The target was a bacterial YCII-related domain-containing protein, or possibly one domain of it. The site comprised a helical surface and the adjoining loop, which offered both hydrophobic side chains and exposed backbone.

Target sequence: MPDFMFVYHGGKPPESQEAIDKAMAAWGKWMQDHGPALTDAGNPVGMSKTVTSSGTTDNGGANPVSGYSIVSAADIAEACRIASSNPMVAGGGSVEVAEIVPISM

The binder was a nanobody, with this starting sequence: QVQLQESGGGLVQAGGSLRLSCAASGRTFFILLVGWFRQAPGKEREFVAAINKYPDKTYDADSVKGRFAISRDNAKNTVYLQMNSLKPEDTAVYYCAASKSKRNYDREEAYDYWGQGTQVTVSS

Predicted structure:
Amino acid sequence: MPDFMFVYHGGKPPESQEAIDKAMAAWGKWMQDHGPALTDAGNPVGMSKTVTSSGTTDNGGANPVSGYSIVSAADIAEACRIASSNPMVAGGGSVEVAEIVPISM
Amino acid sequence: QVQLQESGGGLVQAGGSLRLSCAASGRTFFILLVGWFRQAPGKEREFVAAINKYPDKTYDADSVKGRFAISRDNAKNTVYLQMNSLKPEDTAVYYCAASKSKRNYDREEAYDYWGQGTQVTVSS
């Protein structure tokens, strides 16, 4: 069964303890609801930079990465259905869903 | 930030039973895998058993299959290793470990957090 990288982008940082608690509860519920599919819970990430031939830009340019997870699903359509209920979407961020293509050499 | 604490070790006669406990505290809902490893004197640490979360799926090493059973109590954030039909070769320090990944459940390198270990001694 294929694995998909969920790359989290954006999102609004919580500004109170109440908002933090609500965000943590939403993440816990999402992980519980989709537990069979969840291969790697992942990590949040810090500030990013994008390096190109024309230089380096802060915060991944216009769309900074904020974290990742790895999810197993039958196809990308199913992976996107799992992503649609992720707290990042409700929080104004996004989930980039990409199939991990294993290299066996 | 996850802390693991083992308990339940001790001295037992061959053929006896023990139940080890691994209590987890901190941000435990990111933990997808809990495993037990053991290290006998003069030997390398080896895999014993593991349990996934969401759903609970168990794995055990061939050397303990049918004798040891791993289980979890979600309300207590505690994983148990029930050890039955104990043999002198089961004598070791038993370590609890946890990971945010379900992959490579039998490799110690896959585990992010480790307990301090508990001694199990099986007399003949």

Numbering is sequential along each chain and follows no antibody scheme. All structures and outcomes here were computed predictions, and none was measured at the bench.

## Variant 1: L32M/R103L

Binder Leu32, in CDR1, lay against target Leu38, Asp40 and Ala41, while Arg103, in CDR3, formed a salt bridge with target Asp3 and touched Thr39. The predicted binding outlook for L32M/R103L was strongly negative. No reliable pose emerged, and either the reshaped side chain at 32 or the lost charge could have been responsible.

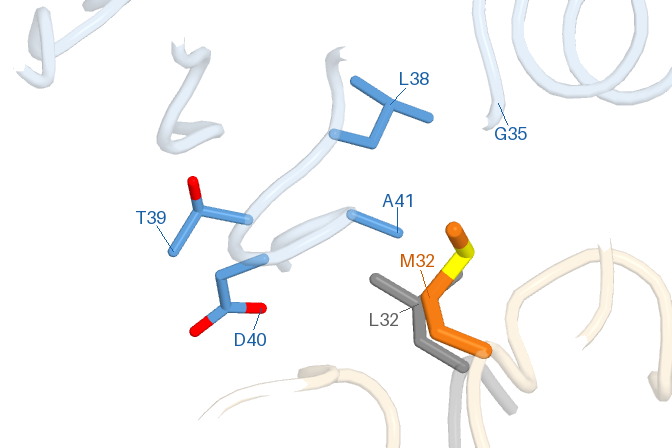
L32M beside target Leu38, Asp40 and Ala41, with the old side chain gray, the new one orange and target residues blue. Each close-up shows one of several predicted models, with close polar atoms joined by dashes; the text counts only contacts that most of the models share.

## Variant 2: Y54V/R103Q

Y54V/R103Q replaced the CDR2 tyrosine resting on target Gln32 and Gly35, and the arginine paired with target Asp3. The variant was predicted to be about as potent a binder as the start, and was not kept. Val54 touched target Pro36, and Gln103 still met Thr39 without the salt bridge, suggesting that the charge pair was dispensable.

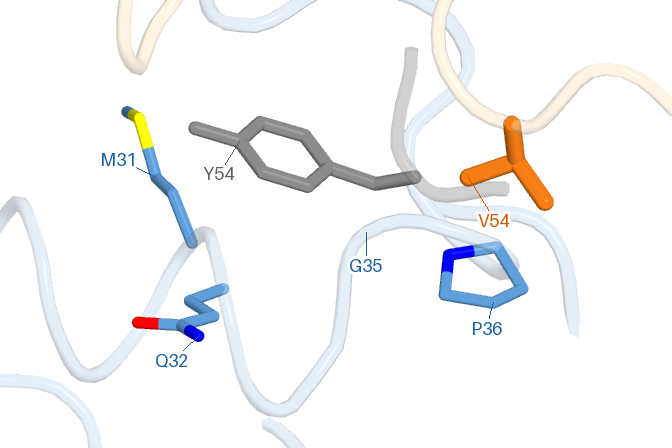
Y54V with target Gln32, Gly35 and Pro36.

## Variant 3: F30W/P55F

Binder Phe30 contacted target Met24, Met31 and Ala41, and binder Pro55 met target Pro36. Edited by F30W/P55F, the nanobody was expected to bind about as strongly, so the working design stood. Trp30 lay against target Trp27 and Ala41, Phe55 stayed on Pro36, and binder Lys102 gained a hydrogen bond to the Pro36 backbone. The larger rings seemed to trade contacts without net benefit.

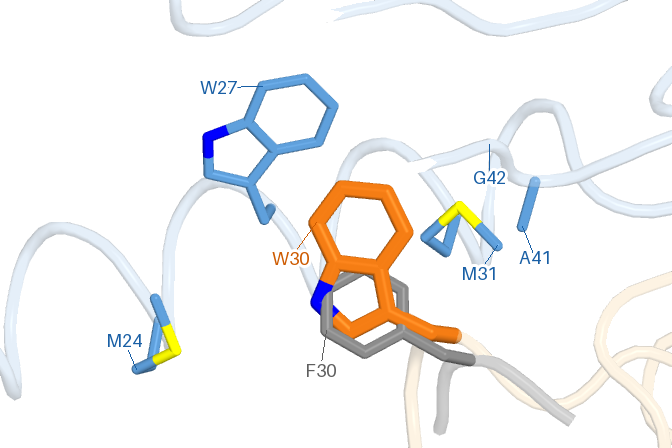
F30W among target Met24, Trp27, Met31 and Ala41.

## Variant 4: S101H/K102Y

In CDR3, Ser101 touched target Asp40, while Lys102 lay along target Leu38 and hydrogen-bonded to the backbone of Gly35, Leu38 and Thr39. With S101H/K102Y, the modelled interaction suffered badly, and the binder could not be placed with confidence. A lysine amine suits the free carbonyls at a helix end, and tyrosine probably could not replace it, though His101 may also have hurt.

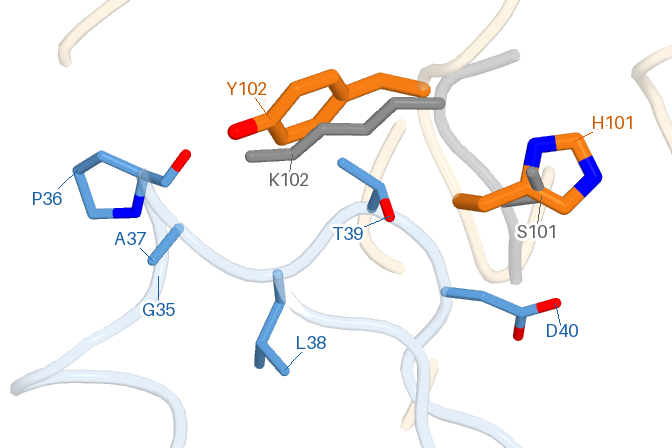
S101H/K102Y along target Gly35 to Asp40.

## Variant 5: Y54N/S101P

Y54N/S101P changed the tyrosine on target Gln32 and Gly35 and the serine on target Asp40. Predicted recognition of the target was far poorer, with no dependable pose. Proline restricts the backbone and lacks an amide hydrogen, so it may have distorted CDR3, but its effect could not be separated from that of Asn54.

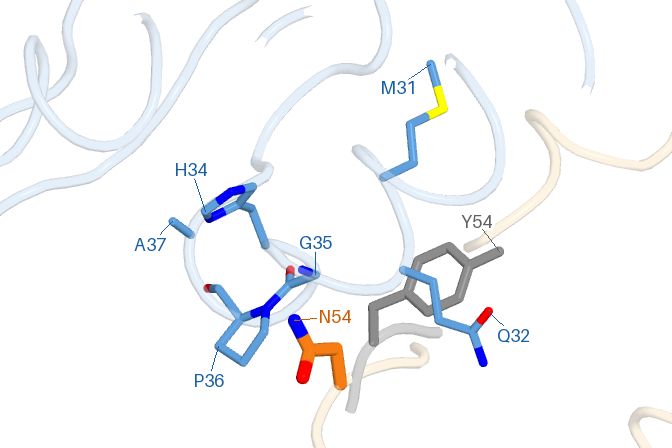
Y54N, laid onto the earlier design's pose, near target Gln32, Gly35 and Pro36.

## Variant 6: F30M/K100H

Binder Phe30 sat against target Met24, Met31 and Ala41, while Lys100 paired backbone to backbone with target Ala41 and hydrogen-bonded to Asn43. Adding F30M/K100H was predicted to make little difference to binding, and it was not carried forward. Met30 kept only target Met31, whereas His100 preserved the lysine's bonds and added one to the target's Gly42 backbone. A lysine at 100 was apparently not essential.

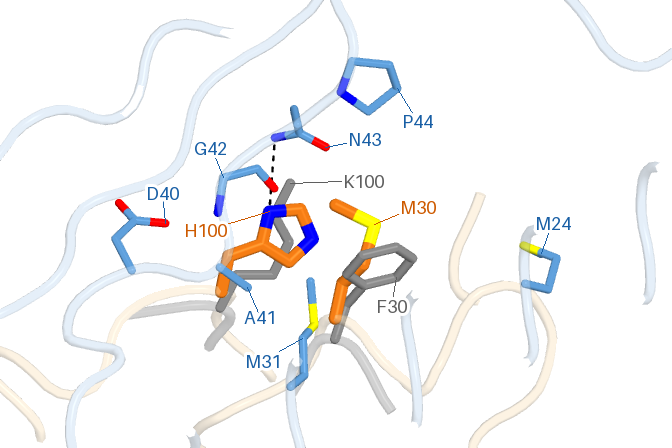
F30M/K100H with target Met24, Met31 and Ala41 to Asn43.

## Variant 7: K100W

K100W alone replaced the lysine bonded to target Ala41 and Asn43. The computed binding outlook was strongly negative, and no credible complex formed. Since histidine had been tolerated, the likely problem was the bulk of the indole, which may have kept the two backbones from pairing.

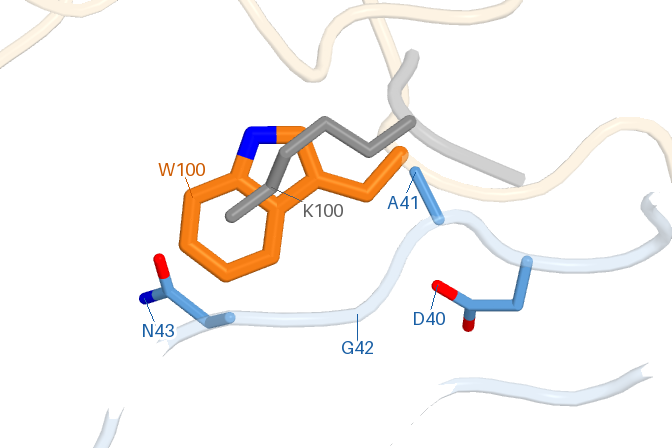
K100W beside target Asp40 to Asn43.

## Variant 8: F30Y/L32D

F30Y/L32D added a hydroxyl to the ring on target Met24, Met31 and Ala41, and put an acid in place of the leucine on target Leu38, Asp40 and Ala41. The pair was predicted to render the binder far less potent at binding. There was no trustworthy pose. I suspected Asp32, since burying a carboxylate next to target Asp40 should be costly, although Tyr30 was never tested alone.

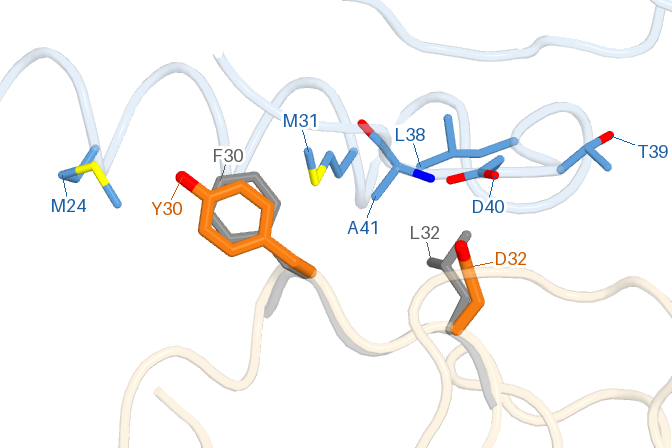
F30Y/L32D, laid onto the earlier design's pose, with target Met24, Met31, Leu38 and Asp40.

## Variant 9: F29M/D56P

Binder Phe29 lay on the helix at target Met24, Trp27 and Gly28, while Asp56, in CDR2, had no steady target contact. With F29M/D56P, the nanobody was expected to bind more strongly, and this became the working design. Met29 touched only target Gly28 and Pro56 made no lasting contact, so the contacts did not explain the gain. A more adaptable side chain at 29 or a stiffer CDR2 might have contributed.

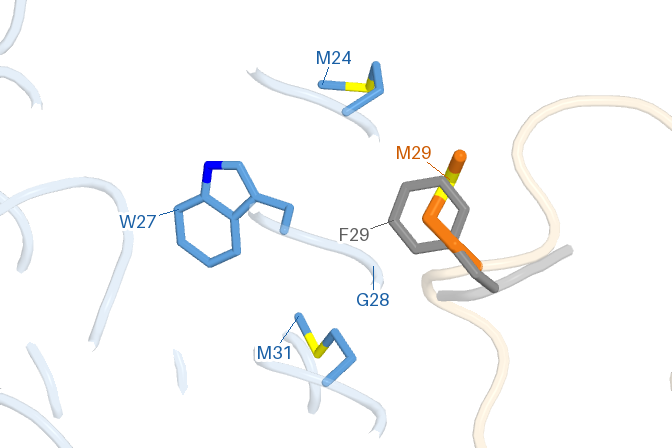
F29M against target Met24, Trp27 and Gly28.

## Variant 10: R27W/K102T

Binder Arg27 leaned on target Met24, and Lys102 bonded to the target backbone at Gly35, Leu38 and Thr39. The predicted interaction suffered heavily with R27W/K102T, leaving no well-defined pose. Threonine is too short to reproduce the reach of lysine, which fitted the earlier loss with tyrosine, although both variants carried a second substitution.

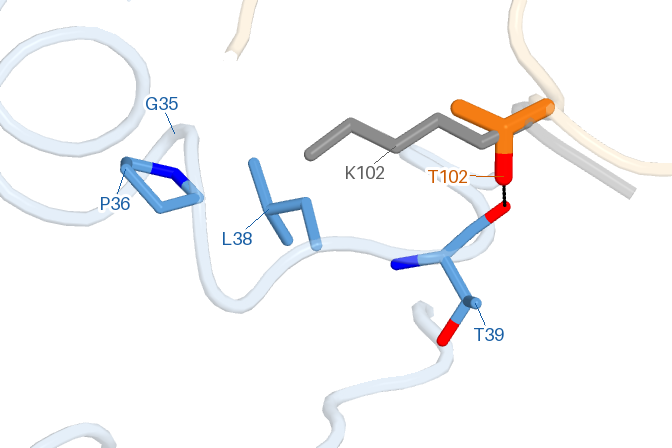
K102T with target Gly35, Pro36, Leu38 and Thr39.

## Variant 11: L32Q

L32Q changed only the leucine seated on target Leu38, Asp40 and Ala41. Modelled recognition was far poorer, and the binder found no convincing placement. Glutamine is close to leucine in size but ends in a polar amide, so this spot probably needed a hydrophobic group.

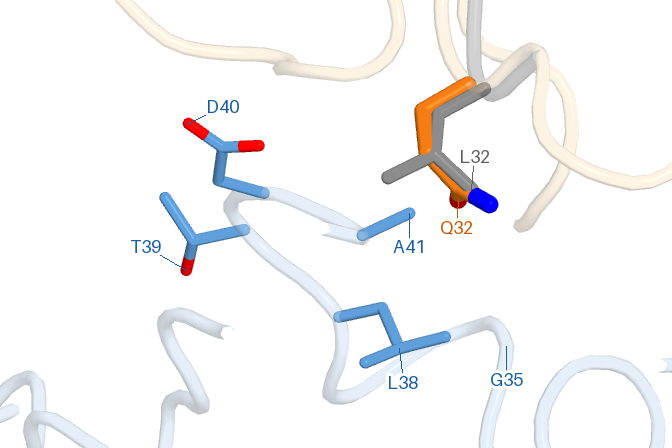
L32Q facing target Leu38, Asp40 and Ala41.

## Variant 12: L32F/S101L

Binder Leu32 sat on the same loop patch, and Ser101, besides touching target Asp40, now hydrogen-bonded to the Thr39 backbone. Adding L32F/S101L was expected to make binding much weaker. No reliable pose remained. Both replacements were larger and may have crowded the target loop, and leucine also lacked the serine hydroxyl.

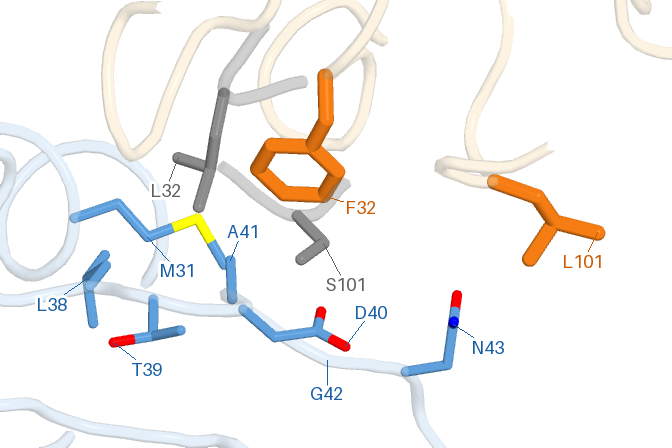
L32F/S101L with target Met31 and Leu38 to Asn43.

## Variant 13: Y54A

Y54A removed the ring lying across target Gln32, Gly35 and Pro36. The predicted binding outlook was positive, and the variant became the working design. Ala54 touched only target Pro36, so the contacts offered no clear reason. Perhaps the ring had not been seated well in this version of CDR2.

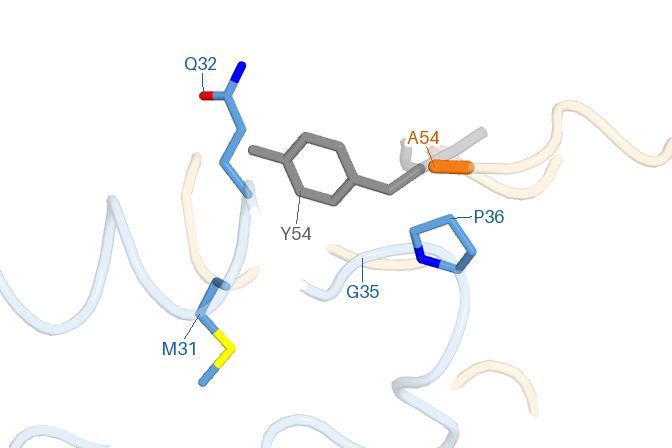
Y54A near target Gln32, Gly35 and Pro36.

## Variant 14: A54Y/P55E

Binder Ala54 and Pro55 both rested on target Pro36. A54Y/P55E was predicted to render the binder far more potent at binding, and it became the working design. The restored Tyr54 covered target Gln32, Gly35 and Pro36 and now reached Met31, while Glu55 only grazed Pro36. Binder Met29 took over from Phe30 on target Met24, and binder Lys102 gained a hydrogen bond to the Pro36 backbone.

This design differed from variant 9 only by P55E, which pointed to that substitution as the useful one. With so little contact from the glutamate, I inferred that removing the proline may have let CDR2 seat the tyrosine better.

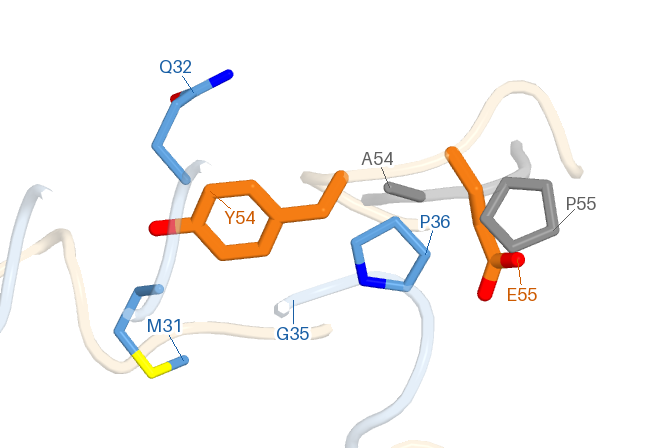
A54Y/P55E with target Met31, Gln32, Gly35 and Pro36.

## Variant 15: L32V

L32V shortened the side chain on target Leu38, Asp40 and Ala41 while keeping it aliphatic. So edited, the nanobody was expected to bind much less strongly. Val32 hardly reached target Leu38 and Ala41. Binder Lys102 lost its hold on Leu38, and Lys100 lost a hydrogen bond it had acquired to the target's Gly42 backbone. New contacts from binder Phe30 to target Met24 and from Lys102 to target Thr39 did not compensate. Leucine's length seemed to support the fit of CDR3 as well as its own.

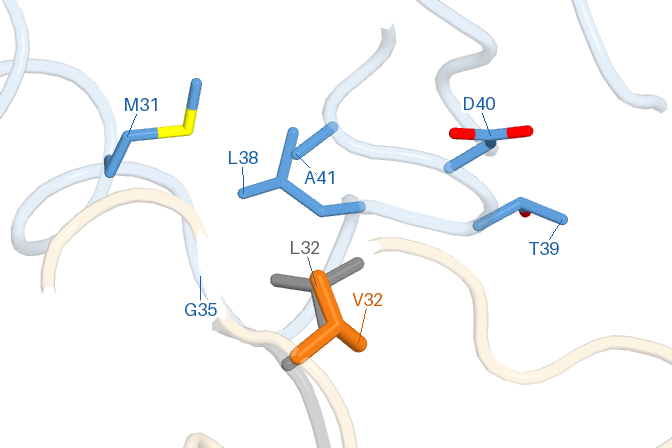
L32V opposite target Leu38, Asp40 and Ala41.

## Variant 16: L32W/S101T

L32W/S101T enlarged both the leucine on target Leu38, Asp40 and Ala41 and the serine on target Thr39 and Asp40. The computed interaction suffered severely, with no settled pose. Tryptophan probably overfilled the space, though threonine's extra methyl group could have contributed.

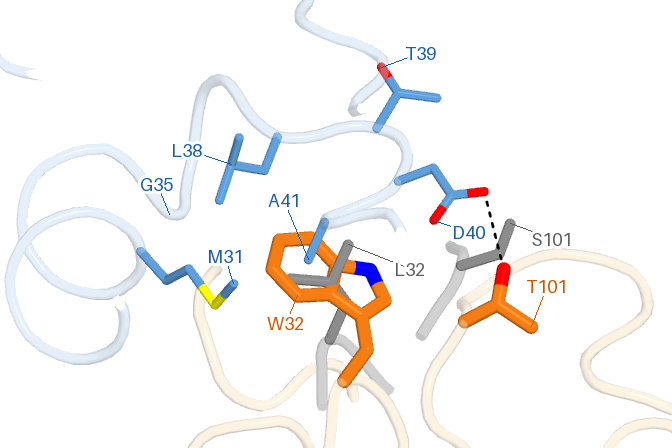
L32W/S101T with target Met31 and Leu38 to Ala41.

## Variant 17: R27V/L32D

R27V/L32D replaced the arginine on target Met24 and the leucine on the target loop. Predicted recognition was far poorer, and the complex could not be modelled with confidence. As in variant 8, a charge in the leucine's place was the likelier cause, while the effect of Val27 remained unknown.

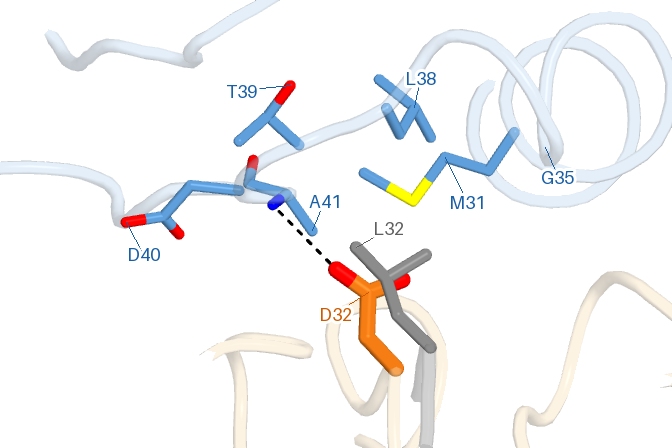
L32D next to target Leu38, Asp40 and Ala41.

## Variant 18: Y54L

Binder Tyr54 spanned target Met31, Gln32, Gly35 and Pro36. Adding Y54L was predicted to make binding much weaker, so the tyrosine stayed. Leu54 retained only target Gly35, and target Met24 passed from binder Met29 back to Phe30. Glycine leaves a flat spot on a helix, which a ring probably covered better than a branched side chain once Glu55 was present.

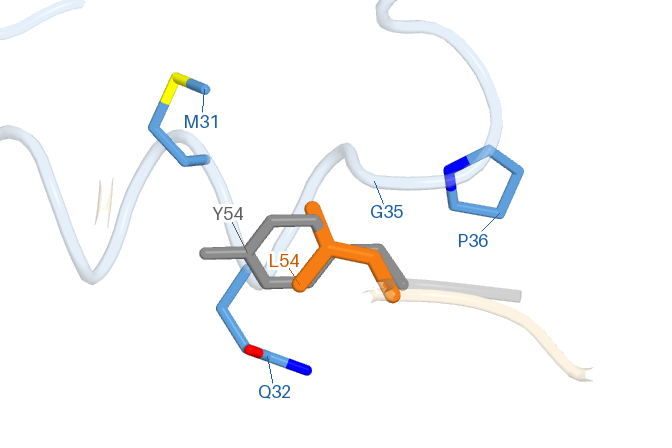
Y54L over target Met31, Gln32, Gly35 and Pro36.

## The resulting design

The best design was variant 14, which carried F29M/P55E/D56P relative to the start. It was predicted to bind far better, with a confidently modelled interface.

Final sequence: QVQLQESGGGLVQAGGSLRLSCAASGRTMFILLVGWFRQAPGKEREFVAAINKYEPKTYDADSVKGRFAISRDNAKNTVYLQMNSLKPEDTAVYYCAASKSKRNYDREEAYDYWGQGTQVTVSS

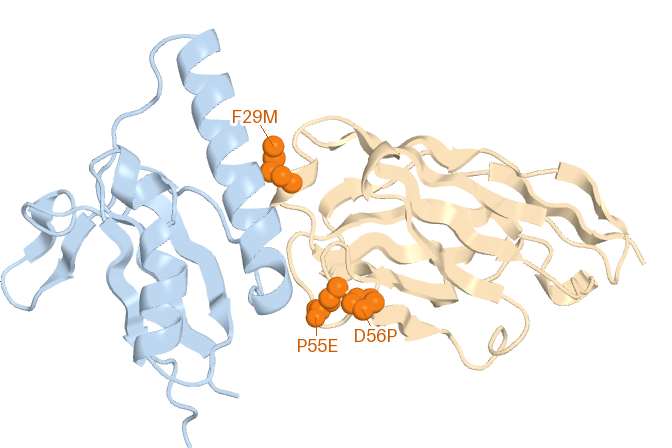
The whole final complex, with the target pale blue, the binder pale orange and the side chains that differ from the start as orange spheres.

The predictions favored a binder that gripped the target loop from Leu38 to Asn43 with CDR1 and CDR3. Leucine at binder position 32 was the clearest preference: a shorter or a polar replacement failed alone, and every pair that changed it failed too. In CDR3 they favored Lys102 bonded to the backbone at the helix end, a small Ser101, and lysine or histidine at 100, although the evidence for 101 and 102 came only from paired substitutions.

On the target helix, the predictions favored hydrophobic side chains at binder positions 29 and 30, and Tyr54 when it was followed by Glu55 and Pro56. With proline at 55, alanine had done better at 54. Binder position 30 accepted some variation, and the Arg103 salt bridge appeared optional. The changes to avoid, on these predictions, were charge, polarity or a different size at 32, tryptophan at 100, leucine in place of a well-seated Tyr54, and anything likely to disturb the hydrogen bonds between CDR3 and the target backbone.